Side-chain swaps in a minibinder against a PIN domain

The target is a PIN domain-containing protein from Candidatus Desantisbacteria, possibly one domain of it: MLVIDTDVLSIHHIFTGDKRYKKNKEFLSMVKTKESYTTIFNLLELCGILATVGDKKQVEELYRMYFASEEIKLLLPSTIDKVSNISWSEISEEMLEIIKRGTRFGDASILWICEEHDVKYFITWNIRHYEGKTSIQCFTPEQFLNNTKGLKR

The starting design is a 70-residue minibinder: ILVRVERDGDGYRAYVAPADNPDDPPEIAFEVAYETDDMVVIRFTFGGRENVALVLDDEIGDFIEIDPAN

The predicted pose of the binder on its target:
Amino acid sequence: MLVIDTDVLSIHHIFTGDKRYKKNKEFLSMVKTKESYTTIFNLLELCGILATVGDKKQVEELYRMYFASEEIKLLLPSTIDKVSNISWSEISEEMLEIIKRGTRFGDASILWICEEHDVKYFITWNIRHYEGKTSIQCFTPEQFLNNTKGLKR
Amino acid sequence: ILVRVERDGDGYRAYVAPADNPDDPPEIAFEVAYETDDMVVIRFTFGGRENVALVLDDEIGDFIEIDPAN
Repeated sequence: MLVIDTDVLSIHHIFTGDKRYKKNKEFLSMVKTKESYTTIFNLLELCGILATVGDKKQVEELYRMYFASEEIKLLLPSTIDKVSNISWSEISEEMLEIIKRGTRFGDASILWICEEHDVKYFITWNIRHYEGKTSIQCFTPEQFLNNTKGLKR
Repeated sequence: ILVRVERDGDGYRAYVAPADNPDDPPEIAFEVAYETDDMVVIRFTFGGRENVALVLDDEIGDFIEIDPAN
């Protein structure tokens, strides 16, 4: 199971002039054949960026596309009690424990879901940002591509 | 174009240069359009066109390259 960070998705959907776009697209094409995910919080962050610096009219379409996606699946919290407000109190306390490690809210929300699901790889261009915040193995899209190609021959 | 964003106290400073003339990039006026834990998006004018740049926390202080707006 691998999880794709917001920056990878935002280059793909929004910042198409970014120099990383080609390698980013190559990576995303490769992971269509794998169990690849993004979290609900990554999706909402992507939607926020699109709404602010992109075409606001496309926000709902982007959101619904990921809920219907079979290629990059959406990772949701697995232990939510949908019939009780107690589930929000439990969620906030679990996120607080991650925040107490020295992570900010945005990172804590993503890591909370990833750690609950035993995520193996976290894919981000922003590797150094996550140093000391999680034990999950992080790769850039380029590093992940190179490791896969190098191991094959 | 080459873009560099640096921290300046509680805010940022930004520098932009053409990719074929990167020497001594001038500081520019810009707007922080979006900011999260791990990234900042700036909006600025270059060559008479509005541009946006995604700058990751790892990239603060370094040049990144983007294609200019059409």

The binder lays four strands and their loops across a site of mixed chemistry. The target offers nonpolar surface at I11, F15, I49 and V53, an acidic cluster at D5, D7, E45 and D107, and a polar stretch from N126 to Y130. Basic groups come from target K19, R20 and R104.

Every structure here, and every gain, loss or tie, is a computed estimate rather than a measurement. Each variant is made from the best design so far, called the parent, and is compared with it. Swaps always refer to binder residues.

The first variant is V41M/D58N. Binder V41, on strand 4, rests against target F15 and V53, while loop residue D58 hydrogen-bonds to the target backbone from I127 to H129. With these swaps, predicted affinity falls sharply, and the starting design stays the parent. No reliable complex emerges. Methionine may crowd its site, or asparagine may suit the backbone less well, but the pair cannot separate these effects.

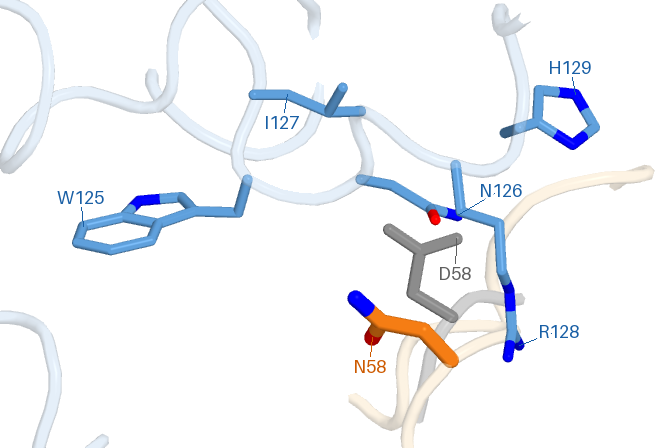
D58N beside target W125 to H129, with the old side chain in gray, the new one in orange and target residues in blue. In every panel, a dashed line is a polar contact in that particular model; the text goes by what most predictions agree on, which may be fewer bonds.

V41L/D67T combines another swap against target F15 and V53 with one in the last loop, where binder D67 makes a backbone-to-backbone hydrogen bond with target G17. Following these swaps, the modelled complex is much less stable. Its arrangement is uncertain. Both V41 variants enlarge the valine, which hints at limited room, although neither changes it alone.

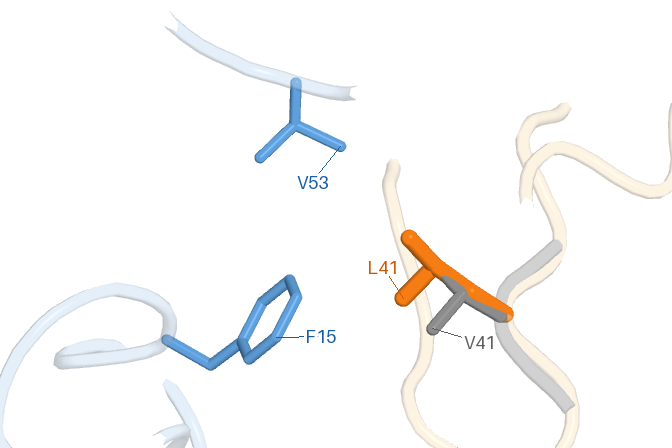
V41L with target F15 and V53.

D37V replaces a loop aspartate that forms a salt bridge with target R104 and hydrogen-bonds to the backbone of G106 and D107, though it lies near the like charge of D107. The swap is predicted to weaken the interaction, leaving no well-defined binding mode. Valine can make none of those polar bonds, which probably outweighs any relief from repulsion.

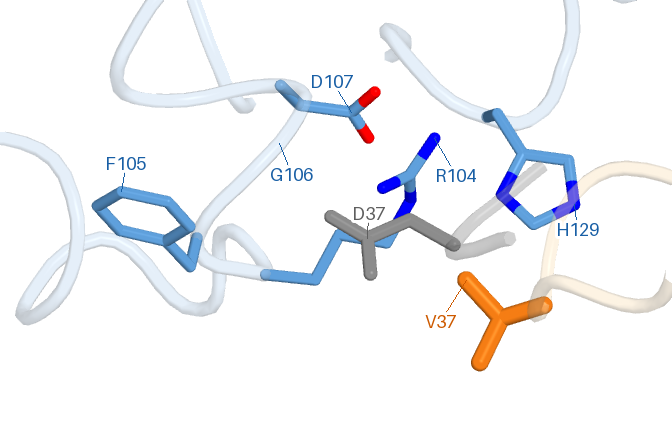
D37V with target R104, G106, D107 and H129.

L54F alters a strand 5 leucine lying against target I11 and F15. With L54F, the computed affinity falls. The binder cannot be placed with confidence. The side chain is still hydrophobic, so the likely difficulty is shape: a rigid ring may not fit where a branched chain does.

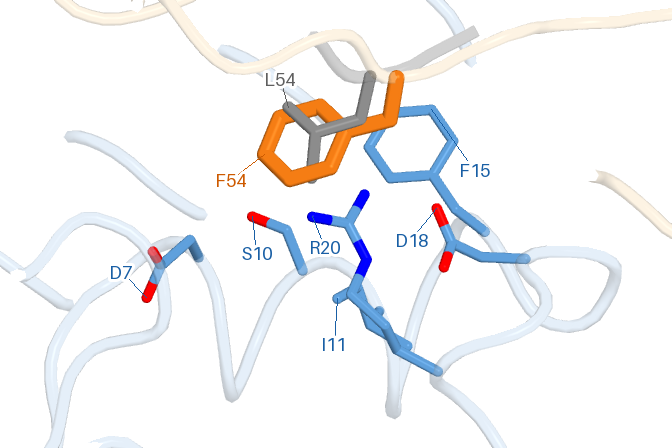
L54F among target D7, S10, I11 and F15.

D58L swaps the aspartate that bonds to the backbone of target I127, R128 and H129. Following D58L, the predicted complex is less stable. Leucine touches only target N126, and elsewhere binder D38 loses its bond to target Y130 and binder V41 its contact with V53. This stretch of backbone appears to need a polar partner.

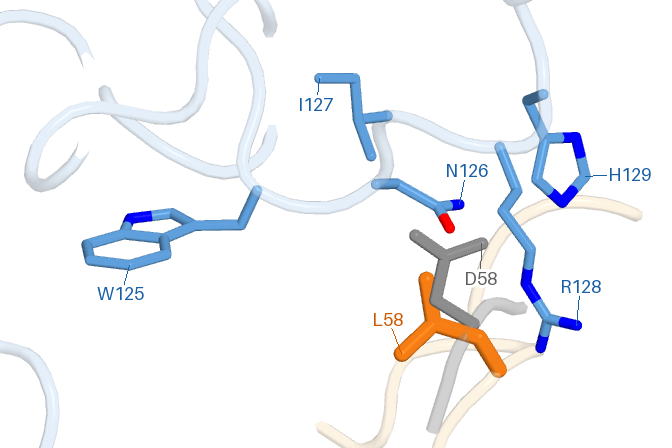
D58L alongside target N126 to H129.

D38A/M39R changes two neighbors. Binder D38 hydrogen-bonds to target Y130 but sits near the acids D5, E45 and D107, and binder M39, on strand 4, contacts target T6, D7 and I49. The thing to know about this pair is that it greatly strengthens the predicted interaction, so it becomes the parent. Alanine keeps the backbone bond to target N126 and the contact with H129, while arginine forms salt bridges with target D5 and E45. Binder Y34 also gains a hydrogen bond to E45. Removing a negative charge and adding a positive one plausibly suits the acidic cluster, though the share of each swap is unknown.

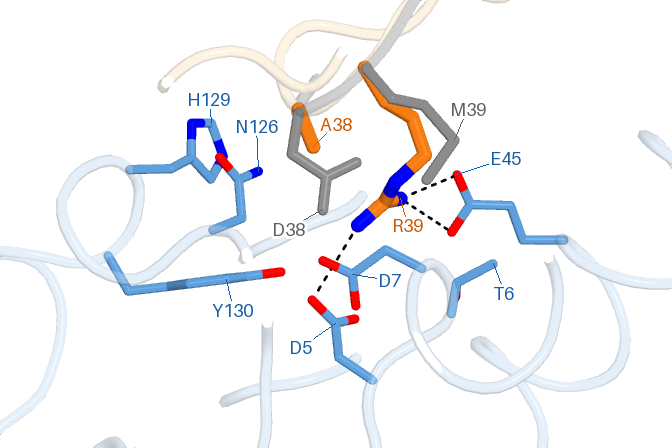
D38A/M39R with target D5, D7, E45, N126, H129 and Y130.

E59D shortens a loop residue that forms a salt bridge with target R20. With E59D, predicted affinity rises, and the swap is carried forward. The bridge persists, and binder R43 gains contact with target V53. A shorter side chain may hold the same ion pair with less loss of freedom, but the contacts do not settle the reason.

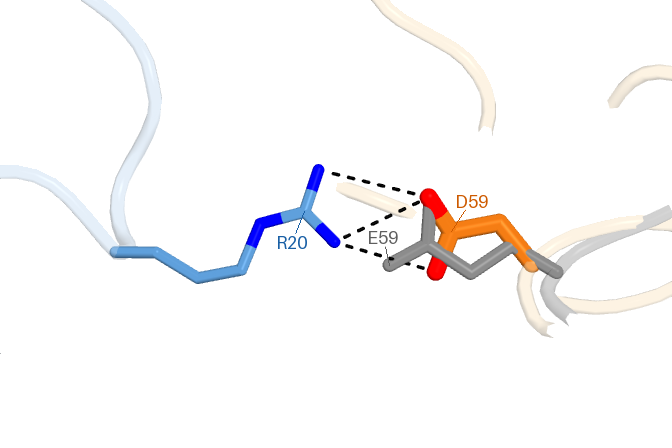
E59D with target R20.

V52H replaces a strand 5 valine that leans on target F15. Following V52H, the modelled complex is far less stable. No dependable arrangement is found. Histidine is both larger and more polar, and either property could disturb the nonpolar contact with the target's ring.

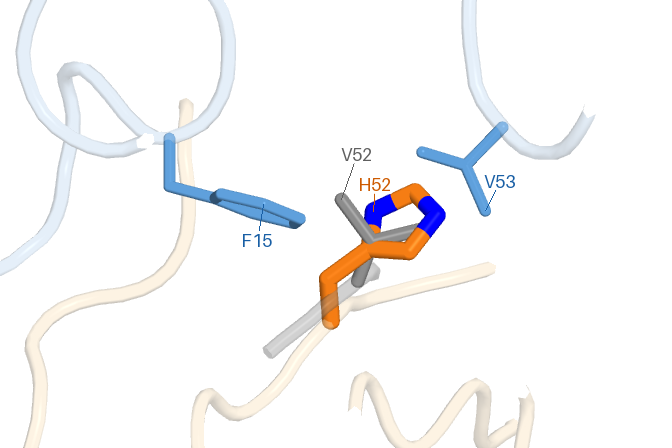
V52H laid onto the parent's pose, with target F15 and V53.

D57E lengthens a loop aspartate that touches and hydrogen-bonds to target H129. The swap leaves the predicted interaction essentially alone, and the parent is kept. Glutamate makes both contacts too, suggesting that the loop can absorb an extra methylene group.

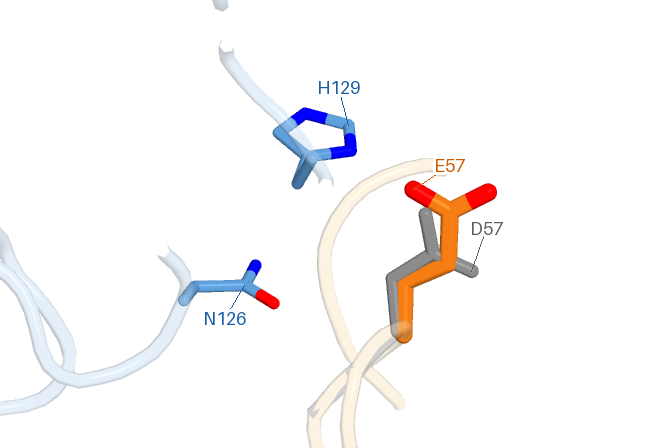
D57E with target N126 and H129.

I64L changes a strand 6 residue that only grazes target R20. With I64L, computed affinity stays about where it was, and the swap is not kept. Leucine is just as distant, so the branching at this peripheral position probably matters little.

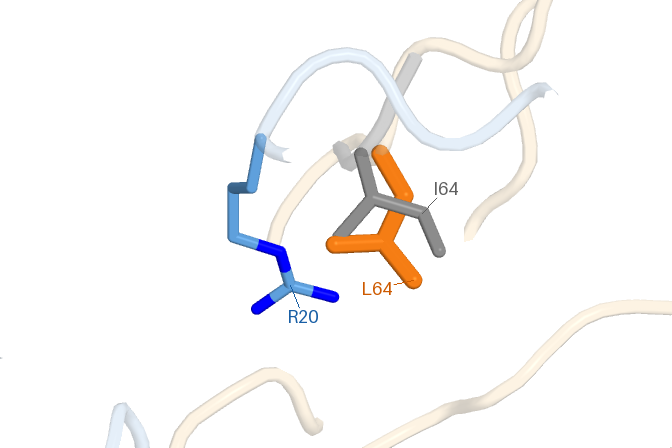
I64L near target R20.

D58N now comes alone, replacing the aspartate bonded to the backbone of target I127 to H129. Following D58N, the predicted complex is about equally stable, and the parent stands. Asparagine keeps only the R128 bond of those three, but binder D57 gains a backbone bond to target N126 and binder D62 a salt bridge with R128. These may compensate. The result casts suspicion on V41M in the first variant, although the parent has since changed.

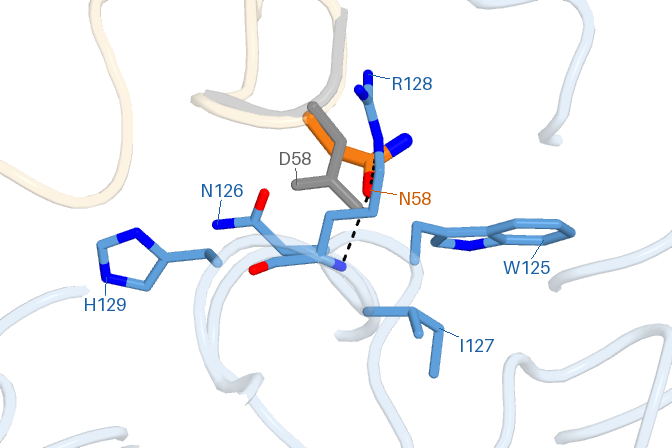
D58N beside target N126, I127, R128 and H129.

D37W replaces the aspartate that, in this parent, contacts target R104 and H129 and lies near D107. The thing to know about D37W is that it greatly weakens the modelled interaction. The complex has no trustworthy geometry. Like valine, tryptophan offers no negative charge to target R104, and its bulk may add to the cost.

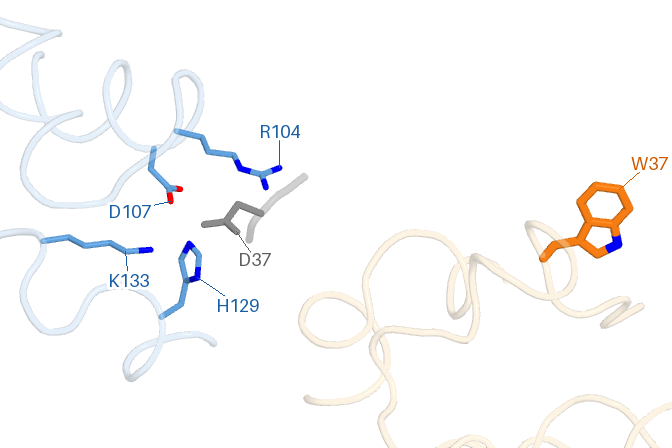
D37W laid onto the parent's pose, with target R104, D107 and H129.

A38G removes the methyl group from a loop residue that touches target H129 and bonds through its backbone to N126. With A38G, predicted affinity drops steeply. The binder's position becomes uncertain. Glycine could still make the backbone bond, so the loss more likely reflects missing packing or a floppier loop.

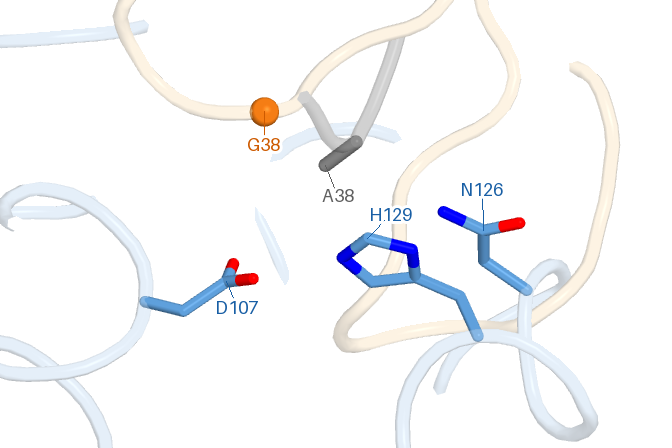
A38G laid onto the parent's pose, with target D107, N126 and H129.

A33E extends a strand 3 residue that scarcely reaches target T52 and V53. Following A33E, the computed complex is more stable, and this variant becomes the parent. Glutamate lies against target V53, a contact that binder R43 gives up. Binder D57 gains a backbone bond to target N126, and binder E65 regains a salt bridge with K19 seen in the starting design. The new carboxylate has no charged partner on the target, so the benefit may come from reach or a slight reseating of the binder.

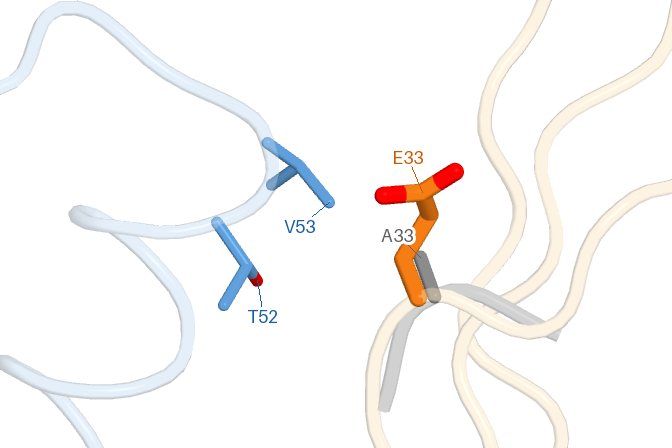
A33E with target T52 and V53.

D67H changes the loop residue that touches target G17 and shares a backbone hydrogen bond with it. The swap is predicted to weaken the interaction severely. Histidine only brushes G17, and the bond is gone. A side chain can apparently govern a backbone contact, perhaps by shaping its loop. D67T may therefore also have contributed to the earlier loss with V41L.

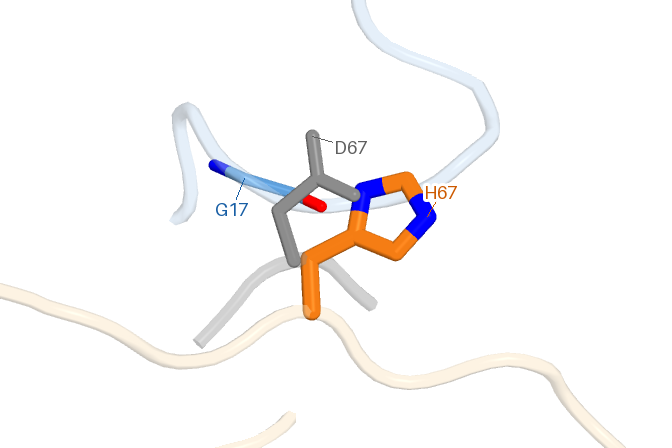
D67H with target G17.

R43K/D58E makes two swaps that preserve charge. Binder R43, on strand 4, is at the fringe of target T52 and V53, while binder D58 now adds a salt bridge with target R128 to its backbone bonds. With these swaps, predicted affinity falls. Lysine makes no lasting target contact. Glutamate keeps the bridge but loses the bond to the H129 backbone, and binder E65 loses its bridge to target K19. Since D58N gives up the H129 bond without apparent cost, that loss alone is a poor explanation, and either swap could be responsible.

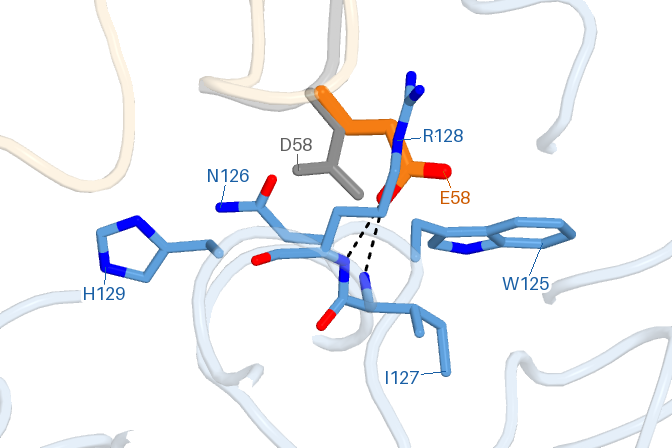
D58E beside target N126 to H129.

A38H enlarges the alanine that meets target N126 and H129. Following A38H, the modelled complex is much less stable. Histidine keeps those contacts, reaches target G106 and adds hydrogen bonds to D107, while the bridge from binder E65 to target K19 disappears. More contacts need not mean a better fit: the ring may crowd the site, or bury polar groups at a cost its bonds do not repay.

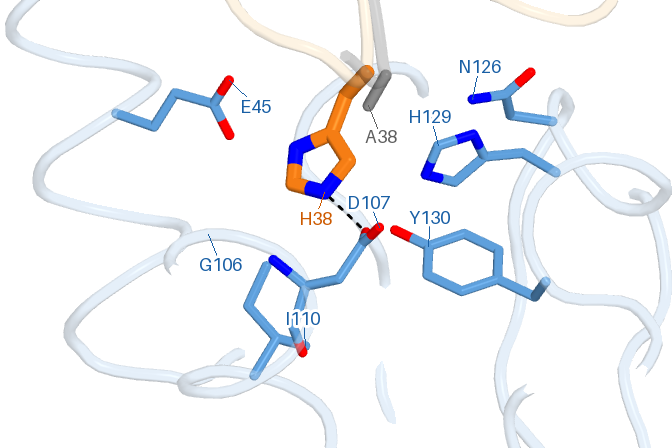
A38H with target G106, D107, N126 and H129.

L56K/D58Q alters the strand 5 leucine nestled against target D7, W125 and N126, together with the aspartate that grips I127 to H129. The thing to know about this pair is that it greatly weakens the predicted interaction. No convincing complex results. Lysine may bury its charge poorly despite the nearby D7, and glutamine is longer than aspartate and uncharged, but neither swap is isolated.

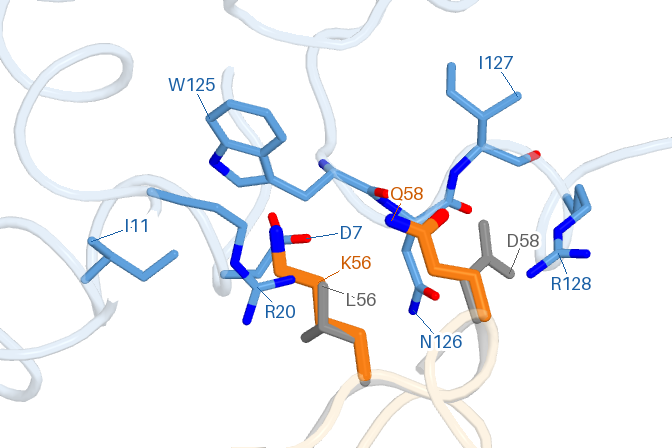
L56K/D58Q laid onto the parent's pose, with target D7 and W125 to R128.

D57Q replaces the aspartate that hydrogen-bonds to target H129 and, through its backbone, to N126. With D57Q, computed affinity is roughly unchanged, and the parent is retained. Glutamine still touches H129 but makes neither bond. Together with D57E, this suggests that neither the charge nor the exact length is critical here.

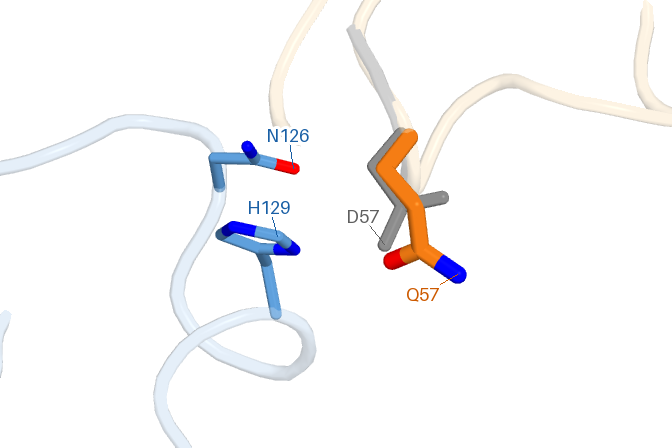
D57Q with target N126 and H129.

The best design overall carries A33E/D38A/M39R/E59D. It has a confidently modelled interface and is predicted to bind far better than the starting design: ILVRVERDGDGYRAYVAPADNPDDPPEIAFEVEYETDARVVIRFTFGGRENVALVLDDDIGDFIEIDPAN

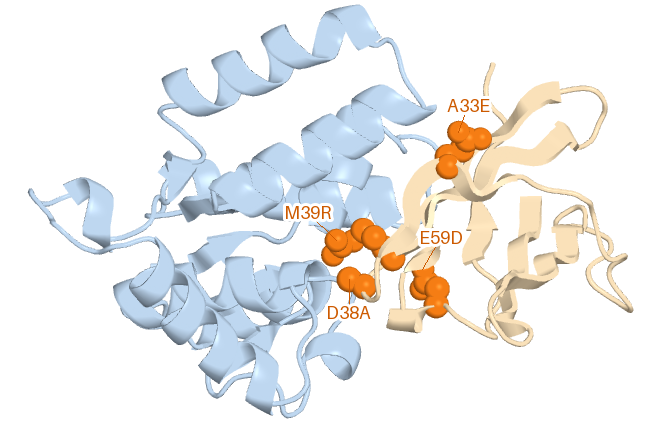
The final complex, with the target in pale blue, the binder in pale orange and the side chains that differ from the start as orange spheres.

Against this target, the predictions favor a binder that matches charge locally and keeps its nonpolar contacts compact. At the acidic cluster they favor the pairing of binder A38 with R39, which bridges target D5 and E45, with binder Y34 also bonding to E45. Position 38 does better with alanine than with glycine or histidine. Around target I11, F15 and W125, the favored residues are the aliphatic V41, V52, L54 and L56 of the binder. A ring at 52 or 54 is best avoided, while the evidence against changing 41 and 56 comes only from paired swaps.

Elsewhere the predictions favor acidic binder residues: D37 facing target R104, D59 facing R20, E65 beside K19, D67 at G17 and E33 reaching V53. Position 58 suits a short polar side chain, aspartate or asparagine, against the target backbone around R128. Hydrophobic replacements at 37 or 58 and histidine at 67 are disfavored, whereas positions 57 and 64 tolerate the conservative swaps tried.